Client: The target is a bacterial DUF5666 domain-containing protein: MKRNFFVIQFLGIMMIHFLSSQSSAIMVGMGTEELTRESKVVIRGEVAEVEAQWSEDGKTIITRASIIITDVFKGETSSNMITVEYEGGEVGEIGYRISDVAPLKTGEEVILFLKSGKSKIEGDVHKIVGKAQGKYTIGNDEIARKCGFSVISGEDIIDNNIHVDKLIDKIRKVK

The starting nanobody is: EVQLVESGGGLVQAGGSLRLSCVASGIDLDNSRLAWYRQPPGNERDWVATIINQHLIYADSVKGRFTVSRDNAKNTLYLQMNSLEPEDTATYYCWDRGSNIWGQGTLVTVSS

Co-folded model of the target and the binder:
Amino acid sequence: MKRNFFVIQFLGIMMIHFLSSQSSAIMVGMGTEELTRESKVVIRGEVAEVEAQWSEDGKTIITRASIIITDVFKGETSSNMITVEYEGGEVGEIGYRISDVAPLKTGEEVILFLKSGKSKIEGDVHKIVGKAQGKYTIGNDEIARKCGFSVISGEDIIDNNIHVDKLIDKIRKVK
Amino acid sequence: EVQLVESGGGLVQAGGSLRLSCVASGIDLDNSRLAWYRQPPGNERDWVATIINQHLIYADSVKGRFTVSRDNAKNTLYLQMNSLEPEDTATYYCWDRGSNIWGQGTLVTVSS
Repeated sequence: MKRNFFVIQFLGIMMIHFLSSQSSAIMVGMGTEELTRESKVVIRGEVAEVEAQWSEDGKTIITRASIIITDVFKGETSSNMITVEYEGGEVGEIGYRISDVAPLKTGEEVILFLKSGKSKIEGDVHKIVGKAQGKYTIGNDEIARKCGFSVISGEDIIDNNIHVDKLIDKIRKVK
Repeated sequence: EVQLVESGGGLVQAGGSLRLSCVASGIDLDNSRLAWYRQPPGNERDWVATIINQHLIYADSVKGRFTVSRDNAKNTLYLQMNSLEPEDTATYYCWDRGSNIWGQGTLVTVSS
């Protein structure tokens, strides 16, 4: 029995109901070619709104994020904004953290590898391909980084800590 | 060549207001992606707000207190800061995402 909230123990009292029992998900590393091939849409954008709410059955927290699209590298979008949905987040004082999901935060610049999915609430949404592997955060240093996953194999094919222009070139070359 | 010059920083009492300016040259504000960042003393730069085309996005810590606007005739981006708190003390920077050019910054000090 491991407590995934050891990192936030310095916050003291608020750890009482912030426990989530999570096993480390062991993933096979996905290179940029596979991520792109598995994606319907690949975009660059900025995270605008992030809202979490309880699922209909009350068993988990679902987060919906709206993304302002600045570039589309694969596929088509009907709008300059899209909705991405994933499990996890916080509602009130209660948080759910899923170890292999990379949360989206307002103000992040991102590259996302996306597929179509059904919303747990209503309508069609996008889901991240490869969970945490399908999200890059682009820093002010123009380096694309991803984190929040562990791999059993294929770490050598994962593009990480890579200049955003090089990553985009790799995406565009797929097919 | 892109150049950004911030101004308007200074000393202000907690609860006060201050307006920062970022005069831009070499870019078209209507088609630019500009942001305000701040660097508290001894800390890393923190994101404050972004303007992309017509969308305005704010960090949670400043939402409701800070407002971004622009004046295309003066090629200037503004940050209106209200209800200032001591935690808002920082050097404030304007950043153009497209060119990755930063201004030199303007210091804001909020005293108790």

Consultant: All structures and outcomes here are computed predictions, untested by experiment.

Client: Numbering sequentially along each chain, what does the nanobody mutation R97P do?

Consultant: R97, in CDR3, forms salt bridges with the target's E46 and E109. Proline is predicted to be strongly deleterious. No reliable binding pose emerges, probably because proline removes the positive charge and constrains the loop.

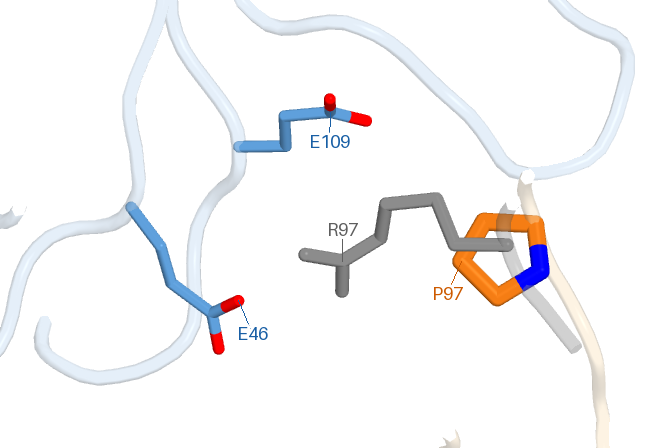
R97P overlaid on the parent pose, with the old side chain gray, the new one orange, and target E46 and E109 blue. The close-ups each come from a single predicted structure, whose polar contacts are dashed; the discussion ignores those that don't recur across predictions.

Client: What about R33T, T50S and R97Y?

Consultant: R33, in CDR1, pairs with target E109 and touches T70. T50, in CDR2, hydrogen-bonds to target E46, and R97 reaches both glutamates. Predicted affinity falls sharply, leaving no dependable pose. Losing two arginines opposite an acidic patch is a plausible cause.

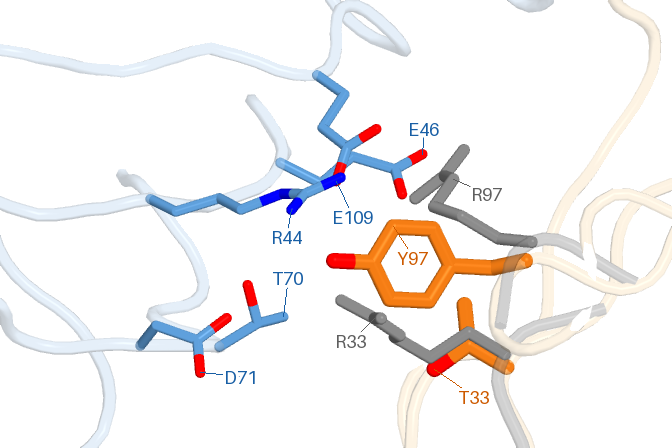
R97Y and R33T on the parent pose, near target E46, T70 and E109.

Client: And I52L, W95Y and R97H?

Consultant: I52 in CDR2 rests against target I68 and T70, W95 in CDR3 meets target N140, and R97 holds the glutamates. The calculation strongly disfavors this variant and cannot place it reliably. Histidine, short and mostly uncharged, may replace arginine poorly.

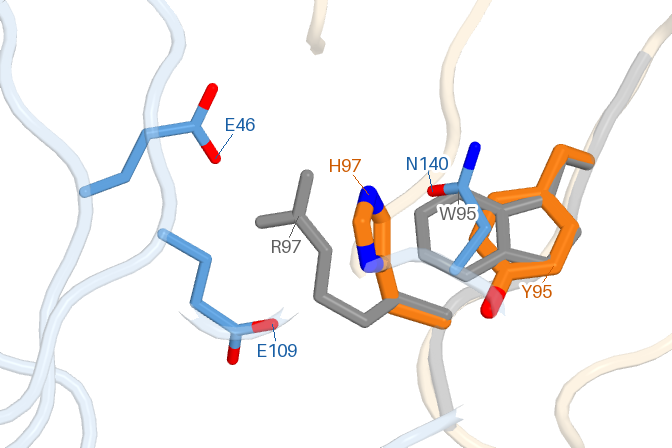
R97H and W95Y on the parent pose, near target E46, E109 and N140.

Client: How do H55L, W95L and R97K fare?

Consultant: H55 in CDR2 touches target I68, while W95 and R97 engage N140 and the glutamates. The set is predicted to be neutral, so the parent sequence stays. L55 still meets I68 and K97 keeps both salt bridges, but L95 only grazes N140, and binder T50 and I57 lose contact with E46. Retaining the charge may be what makes this tolerable.

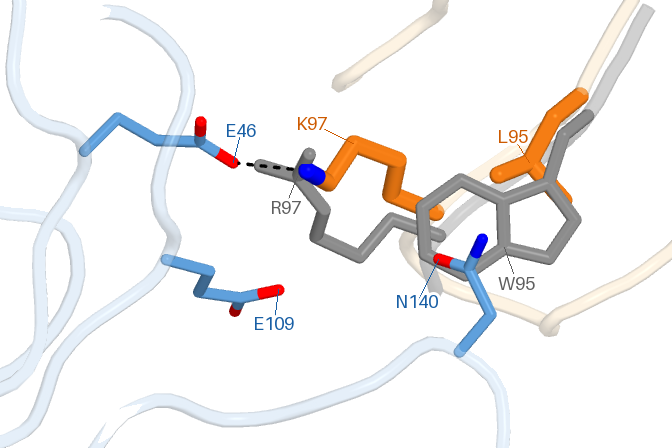
R97K and W95L with target E46, E109 and N140.

Client: What happens with T50V, H55Y and R97H?

Consultant: T50 and R97 both engage target E46, and H55 lies against I68. Predicted affinity drops steeply, with no trustworthy pose. Removing both a hydroxyl and a charge probably leaves E46 short of partners.

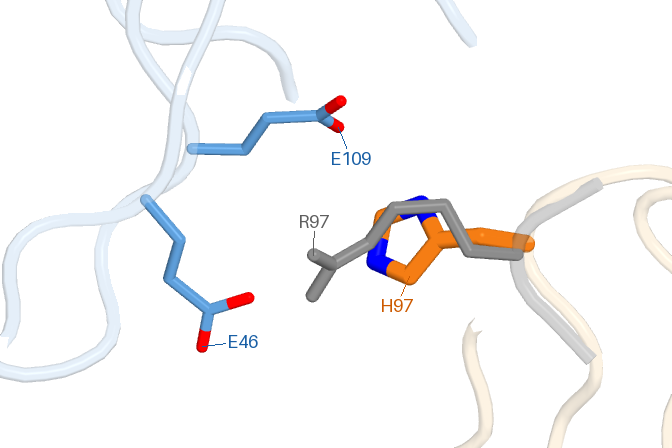
R97H on the parent pose, beside target E46 and E109.

Client: What about I57V alone?

Consultant: I57, in CDR2, contacts target E46, A48 and I68. Valine is predicted to be beneficial and enters the parent sequence. It keeps only the A48 contact, and binder R97 stops packing against E109, so the contacts do not explain the gain.

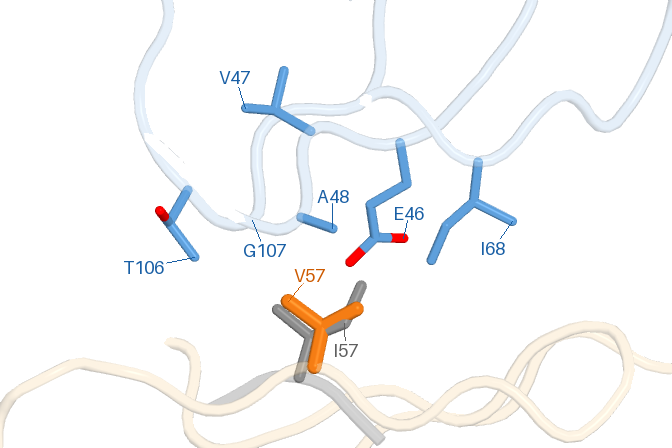
I57V with target E46, A48 and I68.

Client: And adding T50V, I52L and Y58F?

Consultant: T50 hydrogen-bonds to target E46, I52 now touches E46, I68 and T70, and the binder's Y58 brushes target T106. This variant is heavily disfavored by the calculation, and its pose is uncertain. Both arginines remain, so lost hydroxyls or leucine's different branching may be responsible.

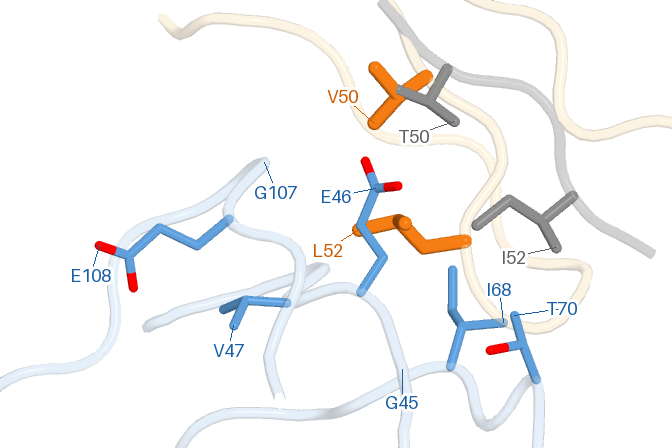
I52L and T50V on the parent pose, near target E46, I68 and T70.

Client: How about R33Y, Y58F and W95Y?

Consultant: R33 pairs with target E109, Y58 skims T106, and W95 leans on N140. Together the mutations are predicted to be very deleterious. No convincing complex forms, perhaps because the R33 charge is gone.

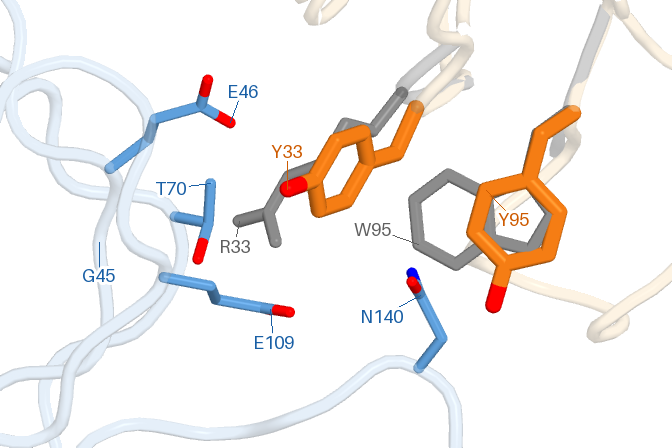
R33Y and W95Y on the parent pose, near target E109 and N140.

Client: What do R33Q, I52L and R97K give?

Consultant: Both arginines pair with target E109, and I52 covers E46, I68 and T70. R97 also hydrogen-bonds to the target's G139 backbone and sits near its like-charged R44. Computed affinity falls a long way, without a reliable pose. Lysine is tolerated in an earlier variant, which casts suspicion on R33Q or I52L.

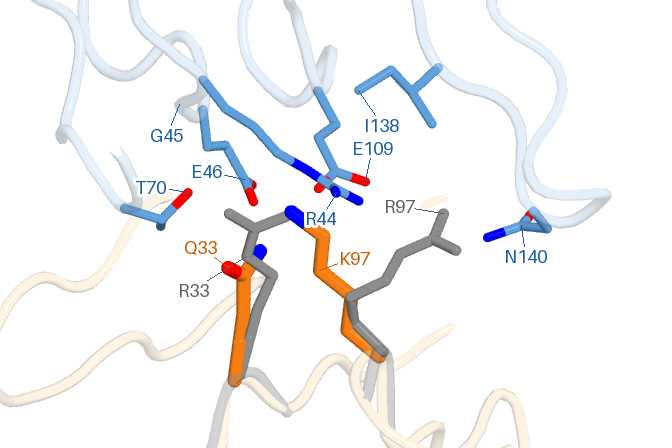
R97K and R33Q on the parent pose, near target R44, E46 and E109.

Client: What about N53Y, H55Y and W95Q?

Consultant: N53 in CDR2 hardly reaches target I69. H55 touches target I68 and M81 and hydrogen-bonds to N80, while W95 meets N140. The calculation favors this variant, which becomes the parent sequence.

Y53 now lies against I68 and N80 and hydrogen-bonds to the I69 backbone. Y55 keeps histidine's contacts and adds packing against N80, whereas Q95 only grazes N140. Binder R97 switches its salt bridge from E109 to E46 and is no longer close to R44. The tyrosines plausibly suit this mixed surface by offering both a broad ring and a polar group, though no mutation is tested alone.

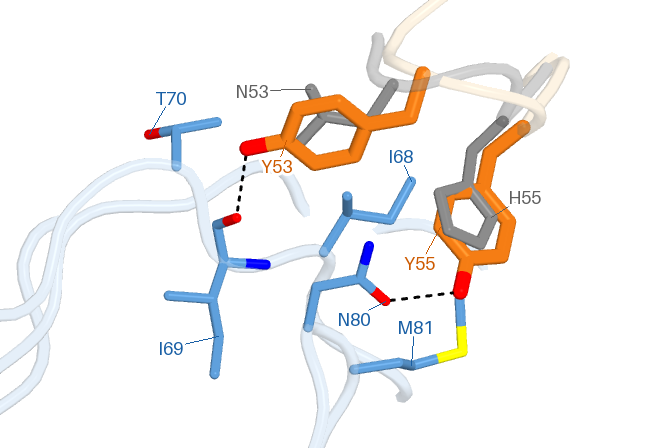
H55Y and N53Y with target I68, I69, N80 and M81.

Client: And D28S, S32A and G98N?

Consultant: These CDR1 and CDR3 residues make no lasting contact with the target. Predicted affinity is essentially unchanged, and the mutations are not kept. The replacements make no steady contact either, which likely explains it.

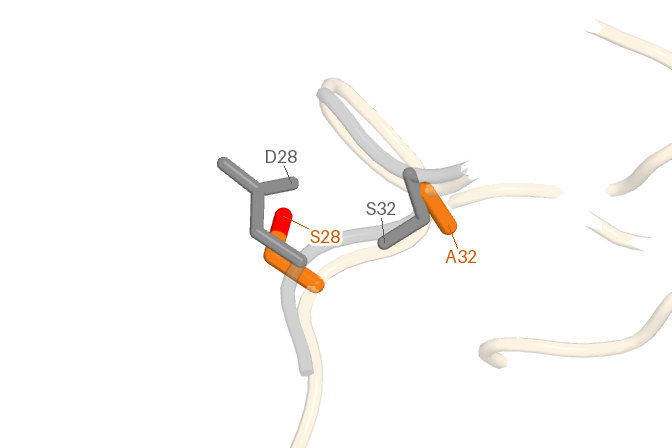
D28S and S32A, with no target residue near enough to draw.

Client: What does R97Y do by itself?

Consultant: Here R97 forms a salt bridge with target E46. Tyrosine is strongly disfavored by the calculation, and the nanobody has no well-defined placement. This single mutation suggests that a neutral ring cannot stand in for the flexible, charged side chain.

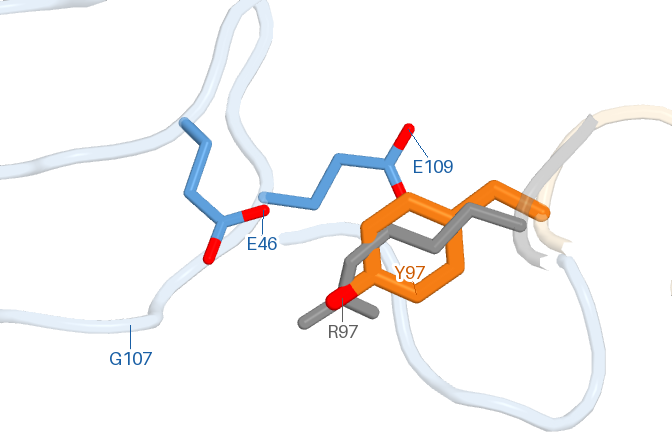
R97Y on the parent pose, near target E46, G107 and E109.

Client: How about R33A, Y53E and N100T?

Consultant: R33 meets target T70 and E109, and Y53 engages I68, I69 and N80. N100 in CDR3 hydrogen-bonds to target E142 and the N140 backbone. The combination is predicted to be highly deleterious. No credible pose remains, possibly because three separate anchors change at once.

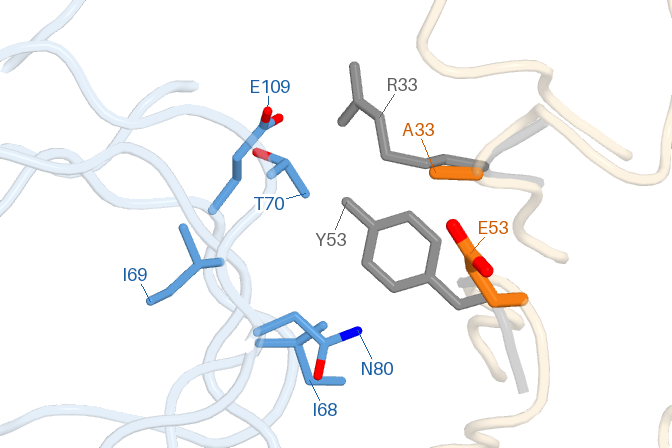
Y53E and R33A on the parent pose, near target I68, N80 and E109.

Client: And Y55L, V57T and N100R?

Consultant: Y55 spans target I68, N80 and M81, V57 touches A48, and N100 bonds to N140 and E142. Predicted affinity falls markedly, and the pose is too uncertain to read. Leucine lacks tyrosine's hydroxyl, threonine adds polarity at a nonpolar contact, and arginine may be too long; any could contribute.

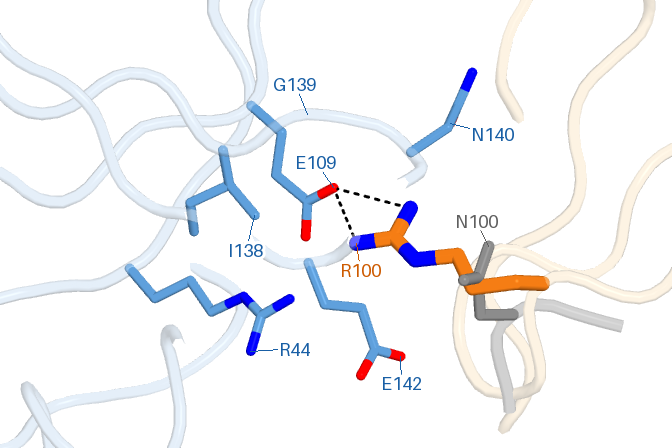
N100R with target R44, N140 and E142.

Client: What about T50S, Y53V and N100G?

Consultant: T50 bonds to target E46, Y53 covers I68 and N80, and N100 holds N140 and E142. This variant is also strongly disfavored, with no settled pose in the calculation. All three side chains shrink, probably giving up packing and hydrogen bonds.

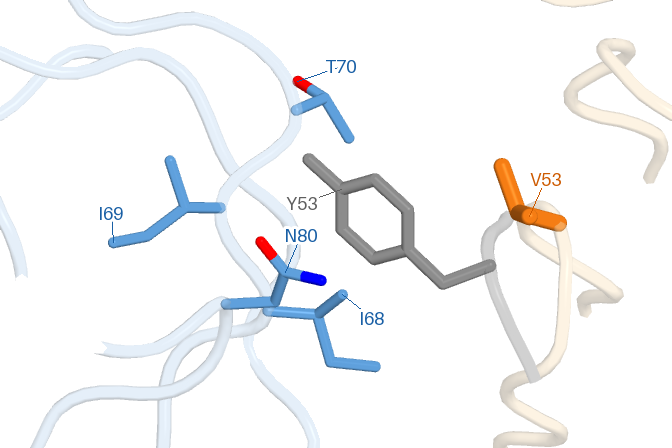
Y53V with target I68, I69 and N80.

Client: What does V57A do?

Consultant: V57 sits against target A48. Alanine is predicted to be severely deleterious. It still touches A48, but binder Y53 and Y55 lose their hydrogen bonds to I69 and N80. Some bulk at 57 may therefore help position CDR2.

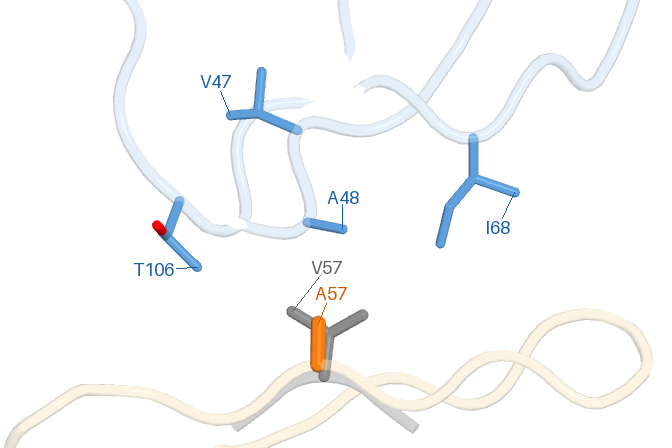
V57A with target V47, A48 and I68.

Client: And Q54E, L56I and V57I?

Consultant: Within CDR2, Q54 lightly touches target N80, L56 has no stable target contact, and V57 meets A48. Predicted affinity rises, making this the parent sequence. E54 and I56 gain no contacts, while the restored I57 reaches both A48 and I68. At target E46, binder R33 gains a salt bridge and R97 adds packing, as T50 lets go. That rearrangement may help, but isoleucine cannot simply take the credit, since valine is favored in the earlier background.

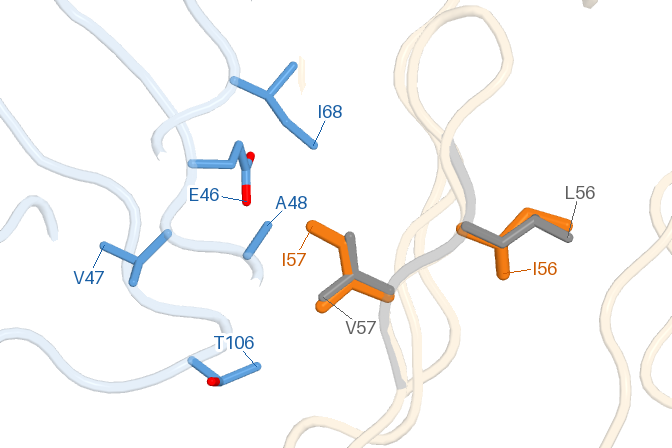
V57I and L56I with target E46, A48 and I68.

Client: Which design is best overall?

Consultant: The one carrying N53Y, Q54E, H55Y, L56I and W95Q. The calculation favors it far above the start, with moderate confidence in its interface. Its sequence is: EVQLVESGGGLVQAGGSLRLSCVASGIDLDNSRLAWYRQPPGNERDWVATIIYEYIIYADSVKGRFTVSRDNAKNTLYLQMNSLEPEDTATYYCQDRGSNIWGQGTLVTVSS

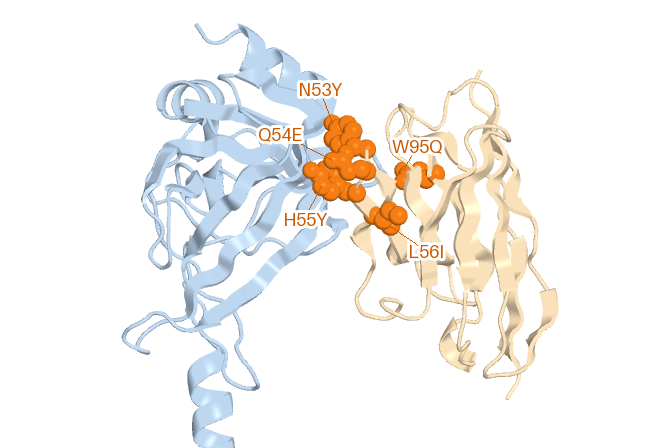
The final complex, with the target pale blue, the binder pale orange and side chains that differ from the start as orange spheres.

Client: What does this target want from a binder?

Consultant: The predictions favor positive side chains at binder positions 33 and 97, facing target E46 and E109. They also favor tyrosines at 53 and 55 over the target's I68, N80 and M81, and valine or isoleucine at 57 against A48. Binder N100 supplies hydrogen bonds to N140 and E142, while tryptophan at 95 appears dispensable. In the framework, Y37 and W102 meet target N140, and W47 meets T106 and G107, though no variant tests them.

The clearest things to avoid are proline or tyrosine at 97 and alanine at 57. Variants altering binder R33, T50, I52, Y58 or N100 are also disfavored, but always carry several mutations, so the case for keeping each is less certain.